Substitutions in a nanobody against a Bacteroidaceae helix-turn-helix protein

The target was a helix-turn-helix domain containing protein from Bacteroidaceae.

Target sequence: MNDIPPDSLALTGEQKNDVRRMASLGYAPEDIAAYLGLDASECFLFVYDAGIPGTTIRGLIREGVLVSRAAPEIKLHEAAEDGNIDAVKLLTEIQERRLFENLLKDMDEYE

Starting nanobody, numbered sequentially along the chain: QVQLQESGGGLVQPGGSLRLSCAASGTNSNLLNMGWYRQAPGKERELVASIFSNGNIFYAESVEGRFTISRDNVKNTLYLQMNSLKPEDTAMYYCRDLRTGSWGQGTQVTVSS

Predicted structure:
């Protein structure tokens, strides 16, 4: 009974791009729904789907958040490639922290 | 594809009551996340009431306390009980499947003295 997630609220391609962009700027799902001009019932479903793994809306939000988080690290990586020692140290700390967080996430899924 | 058919509209005097019905059929018709909308002449379609799969119900401020949304999963039918009707409730009423975005054809409600 591992069915496909329920269909998400029908959004246009332009609306989907707006979700990605707004999420990359750090807006909460309720604010994104308001920006899209959704009525109260559509907002409820948008926010509901944003909390469920596998929905289109959650995927768009996570994509936008990931792009936002990665952009400064890509710049940091470029500085490290150019020999900036402070950038090398900071990038190493970020990578070690991420590895540790990934290990904790794997342990949490065990429970 | 869900198919929606509204009924129960009509002409009623102020203070009167009507019950609208929306019968759902077709692929994926389950009435889990449904809404009633209305559109008065010259105005945009507006949300009136909705009911969600988790049992939550939402009413527009203008109808709260007067309208009641419900569904009967055995009959696969959505209802809108409209009491204490006012002339400003005059509109074409539509049911909508909120997940698919599908609309019914509409049923006219006219409240006039």
């Amino acid at each position: 009974m591992n069915d496909i997630p329920p269909d998400s609220l029908a959004l246009t391609g332009e609306q989907k791009n707006d979700v990605r962009r707004m999420a990359s700027l750090g807006y909460a799902p309720e604010d994104i729904a308001a920006y899209l001009g959704l009525d109260a019932s559509e907002c409820f479903l948008f926010v509901y789907d944003a909390g469920i793994p596998g929905t289109t809306i959650r995927g768009l939000i996570r994509e936008g958040v990931l792009v936002s988080r990665a952009a400064p690290e890509i710049k940091l990586h470029e500085a490290a490639e150019d020999g900036n020692i402070d950038a090398v140290k900071l990038l190493t700390e970020i990578q070690e922290r991420r590895l540790f967080e990934n290990l904790l996430k794997d342990m949490d899924e065990y429970e | 594809q869900v198919q929606l058919q509204e009924s129960g509209g009509g002409l009623v005097q102020p203070g009167g009551s009507l019950r609208l019905s929306c019968a759902a059929s077709g692929t994926n018709s389950n009435l889990l996340n449904m809404g009633w909308y209305r559109q008065a002449p010259g105005k945009e379609r507006e949300l009136v009431a909705s009911i969600f799969s988790n049992g939550n119900i939402f009413y527009a401020e203008s109808v709260e306390g007067r309208f009641t949304i419900s569904r009967d999963n055995v009959k696969n039918t959505l209802y809108l009980q409209m009491n204490s009707l006012k002339p400003e409730d005059t509109a074409m009423y539509y049911c909508r499947d909120l997940r698919t975005g599908s609309w019914g054809q509409g049923t006219q409600v006219t409240v006039s003295s």

All structures and binding changes described here were computed, and none was measured.

Round 1. Ser50→Tyr/Leu98→Tyr/Arg99→Phe ranked far lower than the starting nanobody, which remained the template. Originally, Ser50 in CDR2 hydrogen-bonded to target Ser41, while in CDR3 Leu98 rested against target Leu45 and Arg99 grazed the target's Asp7–Ala10 loop. The variant could not be placed reliably, so its contacts were unknown. Three new aromatic rings may have crowded the site, but none could be blamed individually.

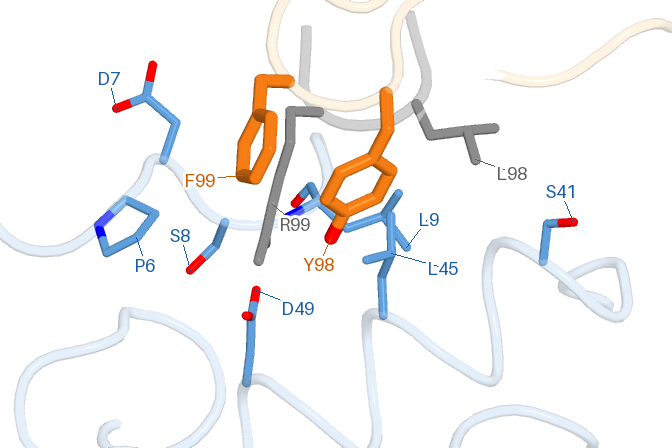
Leu98→Tyr and Arg99→Phe overlaid on the template's pose, with old side chains in gray, new ones in orange and target residues, including Leu9, Ser41 and Leu45, in blue. Only one of the repeated predictions is pictured each time, with dashes for its possible hydrogen bonds; the discussion ignores those that don't recur across predictions.

Round 2. With Ser50→Ile/Phe52→Tyr/Arg99→Phe, predicted binding was much weaker. The template's Phe52, in CDR2, lay against Ser41, Phe44 and Leu45 on a target helix. No dependable pose emerged for the variant. Isoleucine has no hydroxyl to replace that of Ser50, so a lost hydrogen bond was one possible cause.

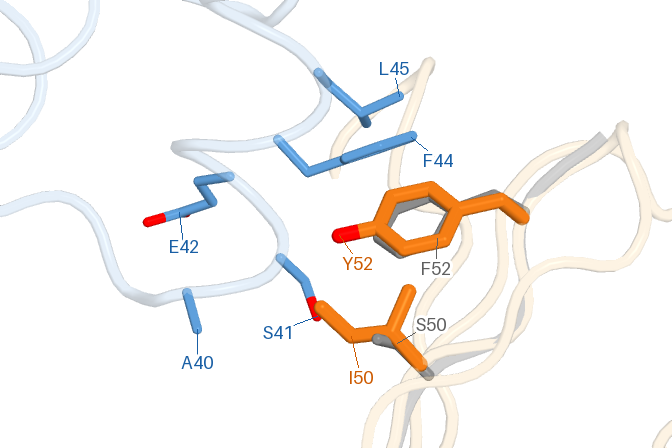
Phe52→Tyr and Ser50→Ile on the template's pose, beside target Ser41, Phe44 and Leu45.

Round 3. Phe52→Tyr/Asn54→Asp/Leu98→Ser underperformed badly in silico. Asn54 in CDR2 had made no consistent contact, whereas the other two positions both touched target Leu45. Serine at 98 would offer that leucine much less hydrophobic surface, although without a trustworthy pose this remained an inference.

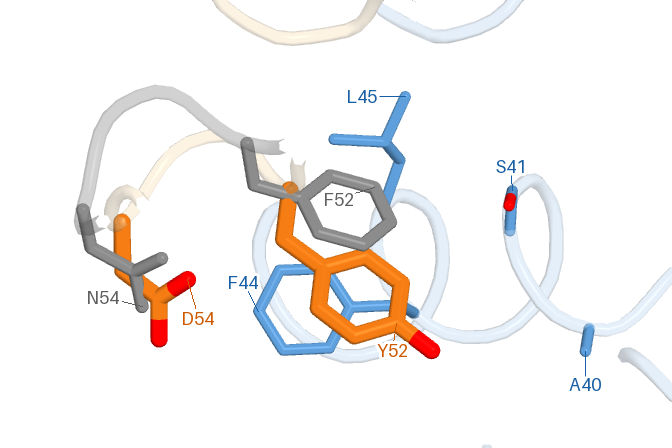
Phe52→Tyr and Asn54→Asp on the template's pose, with target Ala40, Ser41, Phe44 and Leu45.

Round 4. Leu98→Lys, on its own, had a negative predicted effect. The binding geometry became uncertain, but a flexible, charged side chain was plausibly a poorer partner for target Leu45 than the nonpolar leucine had been.

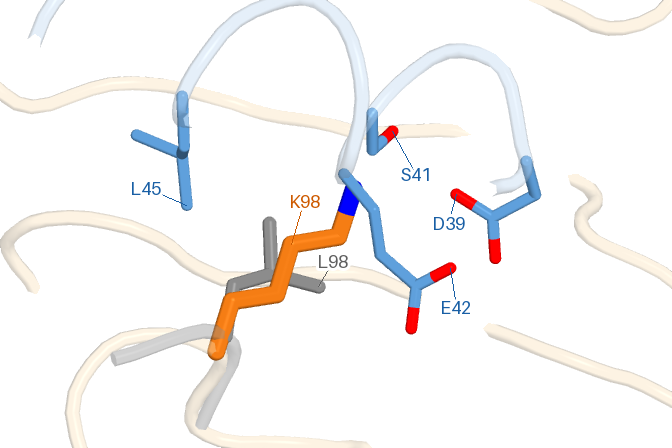
Leu98→Lys superimposed on the template, near target Ser41, Glu42 and Leu45.

Round 5. Ser50→Gly/Asn54→Arg/Arg99→Leu decreased predicted affinity. Glycine removed the hydroxyl that had bonded to target Ser41, and leucine put a nonpolar group beside the target loop. Either could have mattered, as could the new charge at 54, and there was no reliable structure to tell them apart.

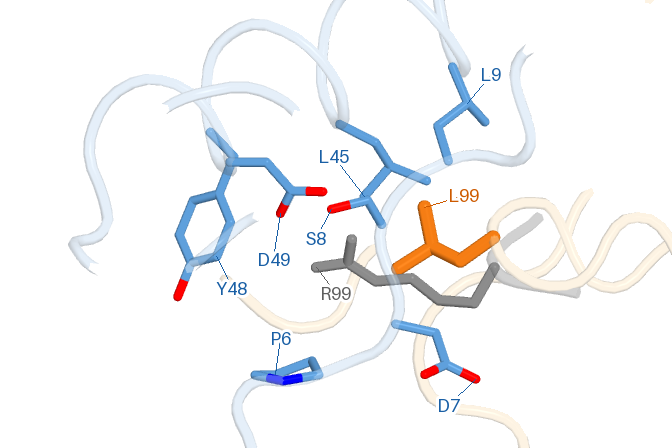
Arg99→Leu on the template's pose, with target Asp7, Ser8 and Leu9.

Round 6. Arg99→Gln outperformed the template by a wide margin in silico and was carried forward. Where arginine had only brushed the target loop, glutamine hydrogen-bonded to the backbone of Asp7 and sat against Ser8. Elsewhere, binder Asn33 in CDR1 gained a hydrogen bond to the backbone of target Ser8, and binder Leu98 reached target Leu9. The shorter, neutral side chain apparently let the loop settle closer to the nanobody.

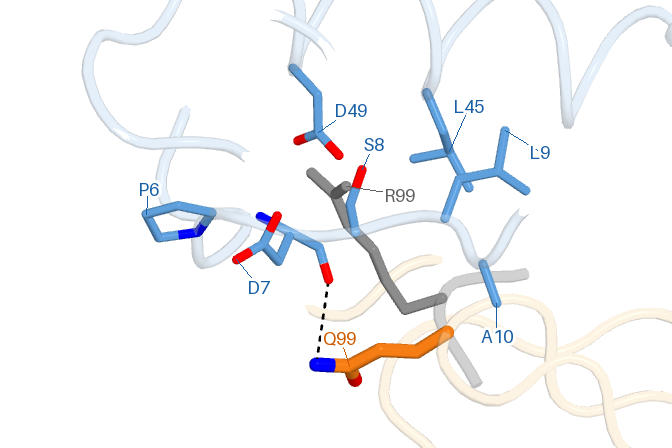
Arg99→Gln beside the target segment from Pro6 to Ala10.

Round 7. After Asn33→Gln, predicted binding was far weaker than for the new template. Gln33 still touched target Ser8, but lacked asparagine's hydrogen bond to that backbone and its contact with target Leu45. Binder Leu98 also lost target Leu9, and binder Gln99 traded its bond to target Asp7 for a main-chain bond with Ser8. The amide chemistry was unchanged, so one extra methylene seemed enough to upset the fit.

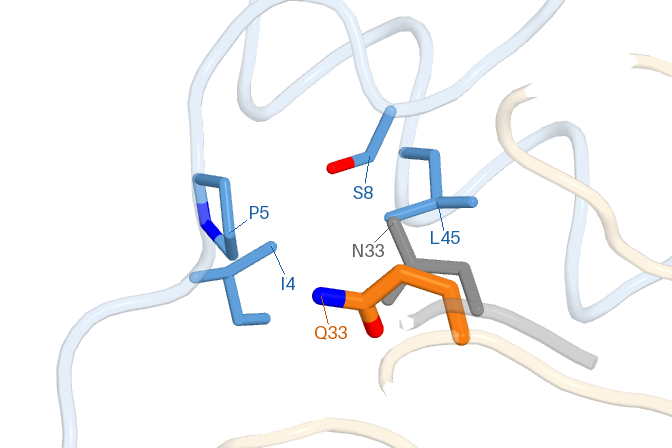
Asn33→Gln with target Ile4, Pro5, Ser8 and Leu45.

Round 8. Leu98→Tyr/Gln99→Gly/Gly101→Asn increased predicted affinity, and all three CDR3 substitutions entered the template. Tyr98 kept leucine's contacts with target Leu9 and Leu45 and its main-chain hydrogen bond with Ala10, while extending to Ser41 and Glu42. Gly99 gave up glutamine's contacts but bonded backbone to backbone with target Ser8, and position 101 still only skimmed target Ala10. Binder Arg96 added close contact with target Glu42 to its existing salt bridge, while binder Asn33 lost its bond to Ser8. A broad ring spanning the target's loop and helix was a plausible source of the gain, though no substitution was isolated.

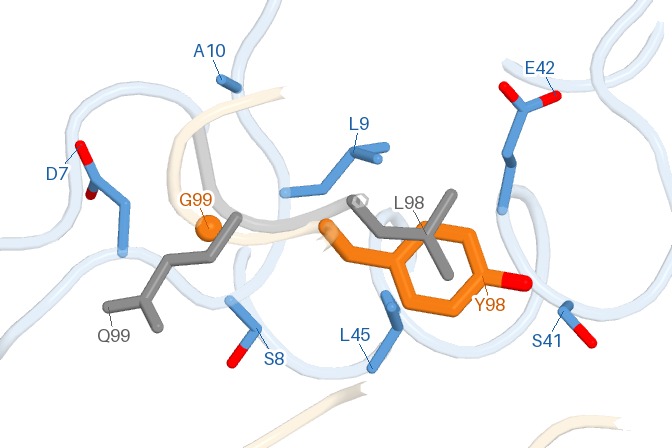
Leu98→Tyr and Gln99→Gly with target Ser8, Leu9, Ala10, Ser41, Glu42 and Leu45.

Round 9. For Phe52→Leu/Tyr98→Arg/Gly99→Asp, the predicted effect was strongly negative. Both aromatic rings that had touched target Leu45 were gone, and an aspartate replaced the glycine bonded to target Ser8. The complex could not be modelled with confidence, but poorer hydrophobic packing or repulsion from nearby target Asp7 may have contributed.

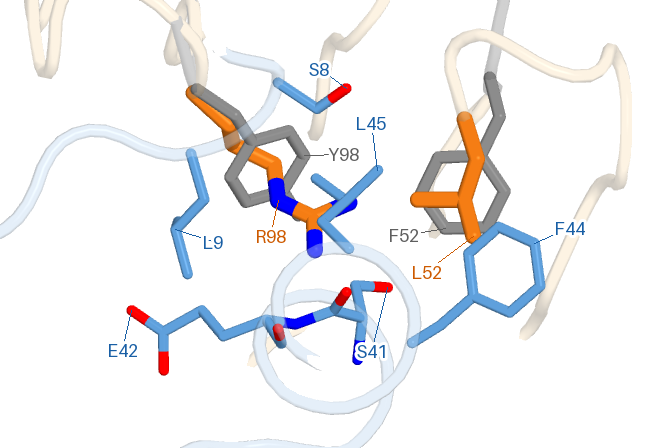
Tyr98→Arg and Phe52→Leu on the template's pose, with target Leu9, Phe44 and Leu45.

Round 10. The Asn30→Arg/Tyr98→Gln/Thr100→Ile variant ranked much lower. In the template, Asn30 in CDR1 had no stable contact and Thr100 in CDR3 only grazed target Ala10, whereas Tyr98 lay against both loop and helix. That made loss of the ring the leading suspect, with no credible pose to confirm it.

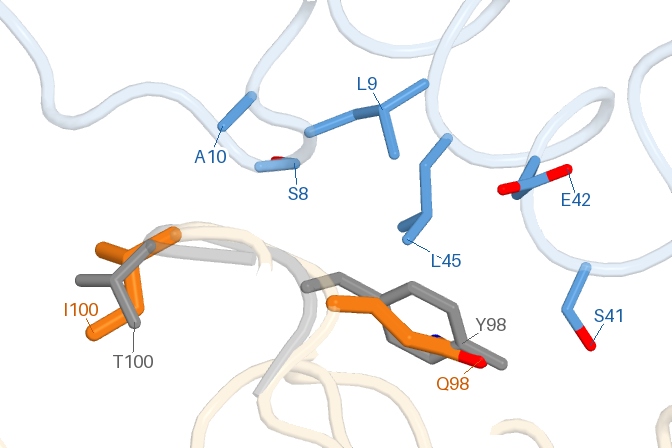
Tyr98→Gln and Thr100→Ile superimposed on the template, near target Leu9, Ala10 and Leu45.

Round 11. Phe58→Thr/Tyr98→Gly/Gly99→Ile sharply decreased predicted affinity. Phe58 in CDR2 had covered target Ala40, so the variant shed aromatic surface there as well as at 98. A β-branched isoleucine might also have disfavored the backbone shape that let Gly99 bond to target Ser8. The variant's own contacts could not be established.

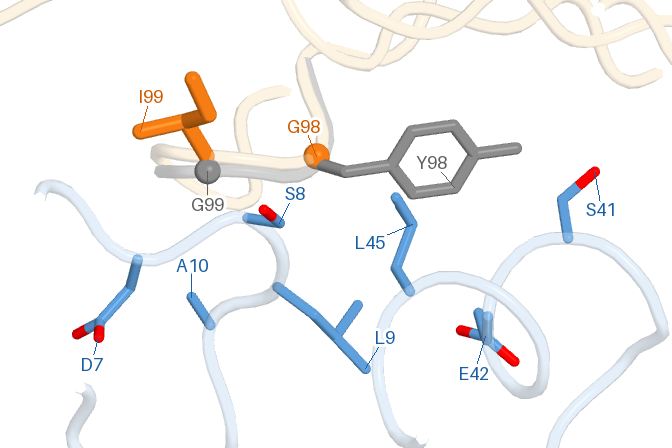
Tyr98→Gly and Gly99→Ile on the template's pose, with target Ser8, Leu9, Glu42 and Leu45.

Round 12. Phe52→Tyr/Gly99→Ser/Asn101→Val left predicted binding essentially unchanged, and the template was kept. Tyr52 preserved phenylalanine's contacts and added a hydrogen bond to target Ser41, while Val101 settled against target Ala10, Leu11 and Thr12. Ser99, however, lost the main-chain bond to target Ser8. Gains and losses may have cancelled. The result also suggested that Tyr52 need not have been the problem in rounds 2 and 3.

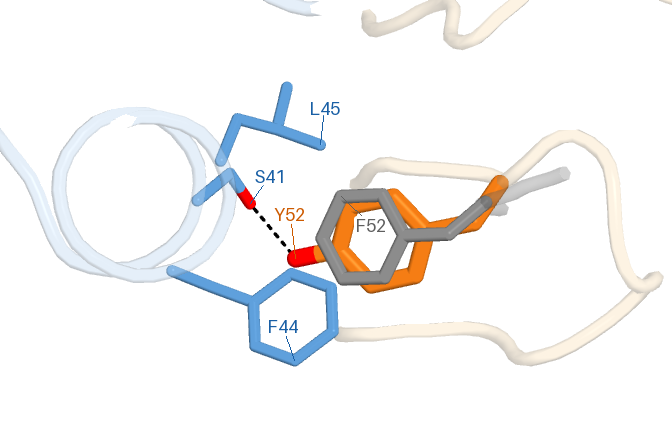
Phe52→Tyr with target Ser41, Phe44 and Leu45.

Round 13. Ser50→Thr ranked about level with the template and was not adopted. Threonine retained the hydrogen bond to target Ser41 and added some packing against it. The position appeared to have room for a methyl group, but to gain little from it.

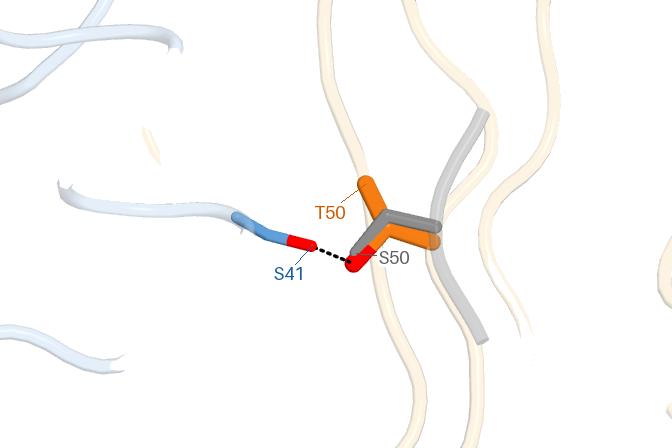
Ser50→Thr beside target Ser41.

Round 14. Asn30→Tyr/Asn33→Tyr/Arg96→Asn underperformed heavily in silico. It put a bulky ring where Asn33 had touched target Leu45 and removed the CDR3 arginine that paired with target Glu42. No convincing pose was found, leaving both crowding and the missing charge as possible explanations.

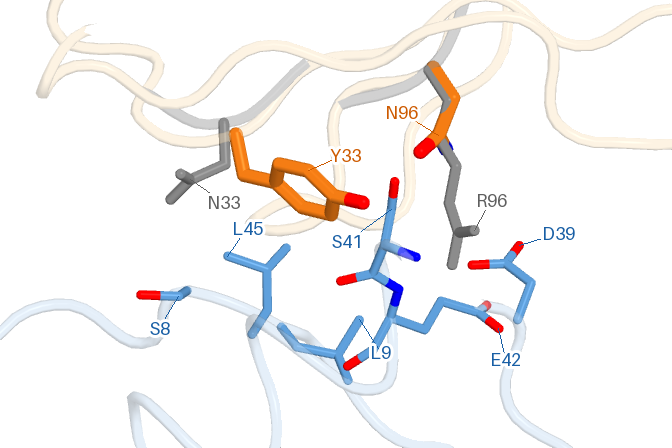
Asn33→Tyr and Arg96→Asn on the template's pose, with target Ser8, Glu42 and Leu45.

Round 15. With Arg96→Asn alone, predicted binding was again far weaker, so this substitution was sufficient for a large loss. Asparagine is short and neutral and cannot form a salt bridge with target Glu42. The variant had no well-defined placement, consistent with that charge pair helping to anchor the nanobody.

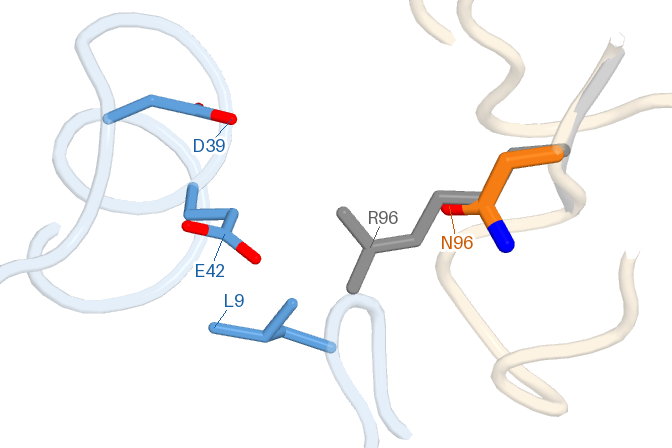
Arg96→Asn superimposed on the template, with target Leu9, Asp39 and Glu42.

Round 16. Phe52→Arg had a large negative predicted effect. The phenyl ring had rested on target Ser41, Phe44 and Leu45, a mostly nonpolar patch. Arginine's position could not be predicted reliably, but burying its charge there would probably have been costly.

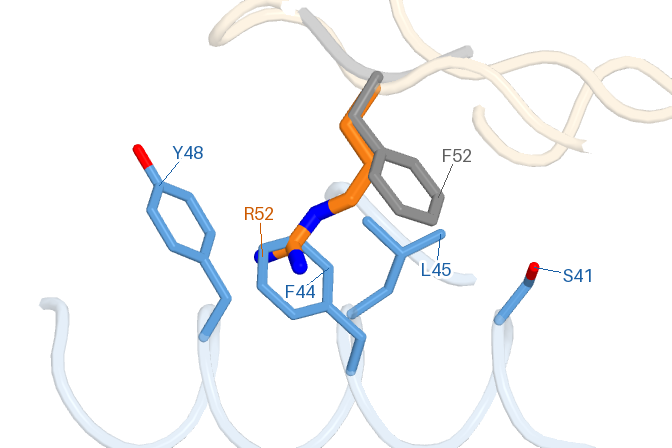
Phe52→Arg on the template's pose, with target Ser41, Phe44, Leu45 and Tyr48.

The best design overall came from round 8 and differed from the start by Leu98→Tyr/Arg99→Gly/Gly101→Asn. It ranked far higher than the starting nanobody, although its interface was predicted with only moderate confidence.

Final sequence: QVQLQESGGGLVQPGGSLRLSCAASGTNSNLLNMGWYRQAPGKERELVASIFSNGNIFYAESVEGRFTISRDNVKNTLYLQMNSLKPEDTAMYYCRDYGTNSWGQGTQVTVSS

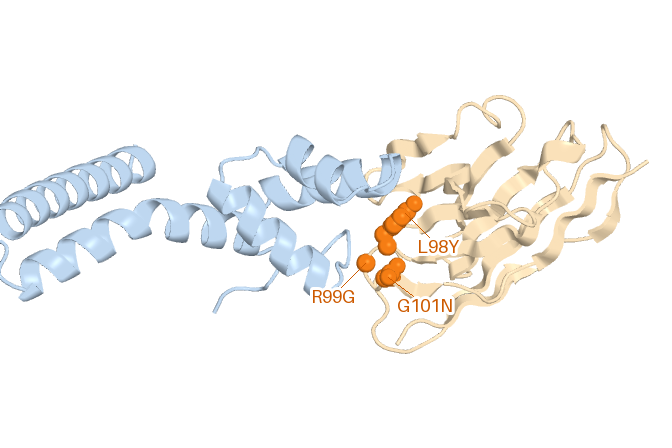
The whole final complex, with the target in pale blue, the nanobody in pale orange and the side chains that differ from the start as orange spheres.

The predictions favored a binder that covered the target's Ala40–Leu45 helical face and also engaged its Asp7–Ala10 loop. That meant an aromatic ring at binder position 52 against target Phe44 and Leu45, and a large, mostly nonpolar side chain at 98, tyrosine in the best design, bridging target Leu9 and Leu45. They also favored arginine at 96 for target Glu42 and a small hydroxyl residue, serine or threonine, at 50 for target Ser41. At 99, neutral residues that hydrogen-bonded to the loop's backbone did well: glutamine, or glycine alongside Tyr98 and Asn101.

Binder Phe58 on target Ala40, and framework residues Tyr37 and Leu47 around target Asp39, completed the modelled interface, though their individual value was untested. The clearest things to avoid, each predicted from a single substitution, were a positive charge at 52 or 98, lengthening Asn33, and giving up the Arg96 salt bridge.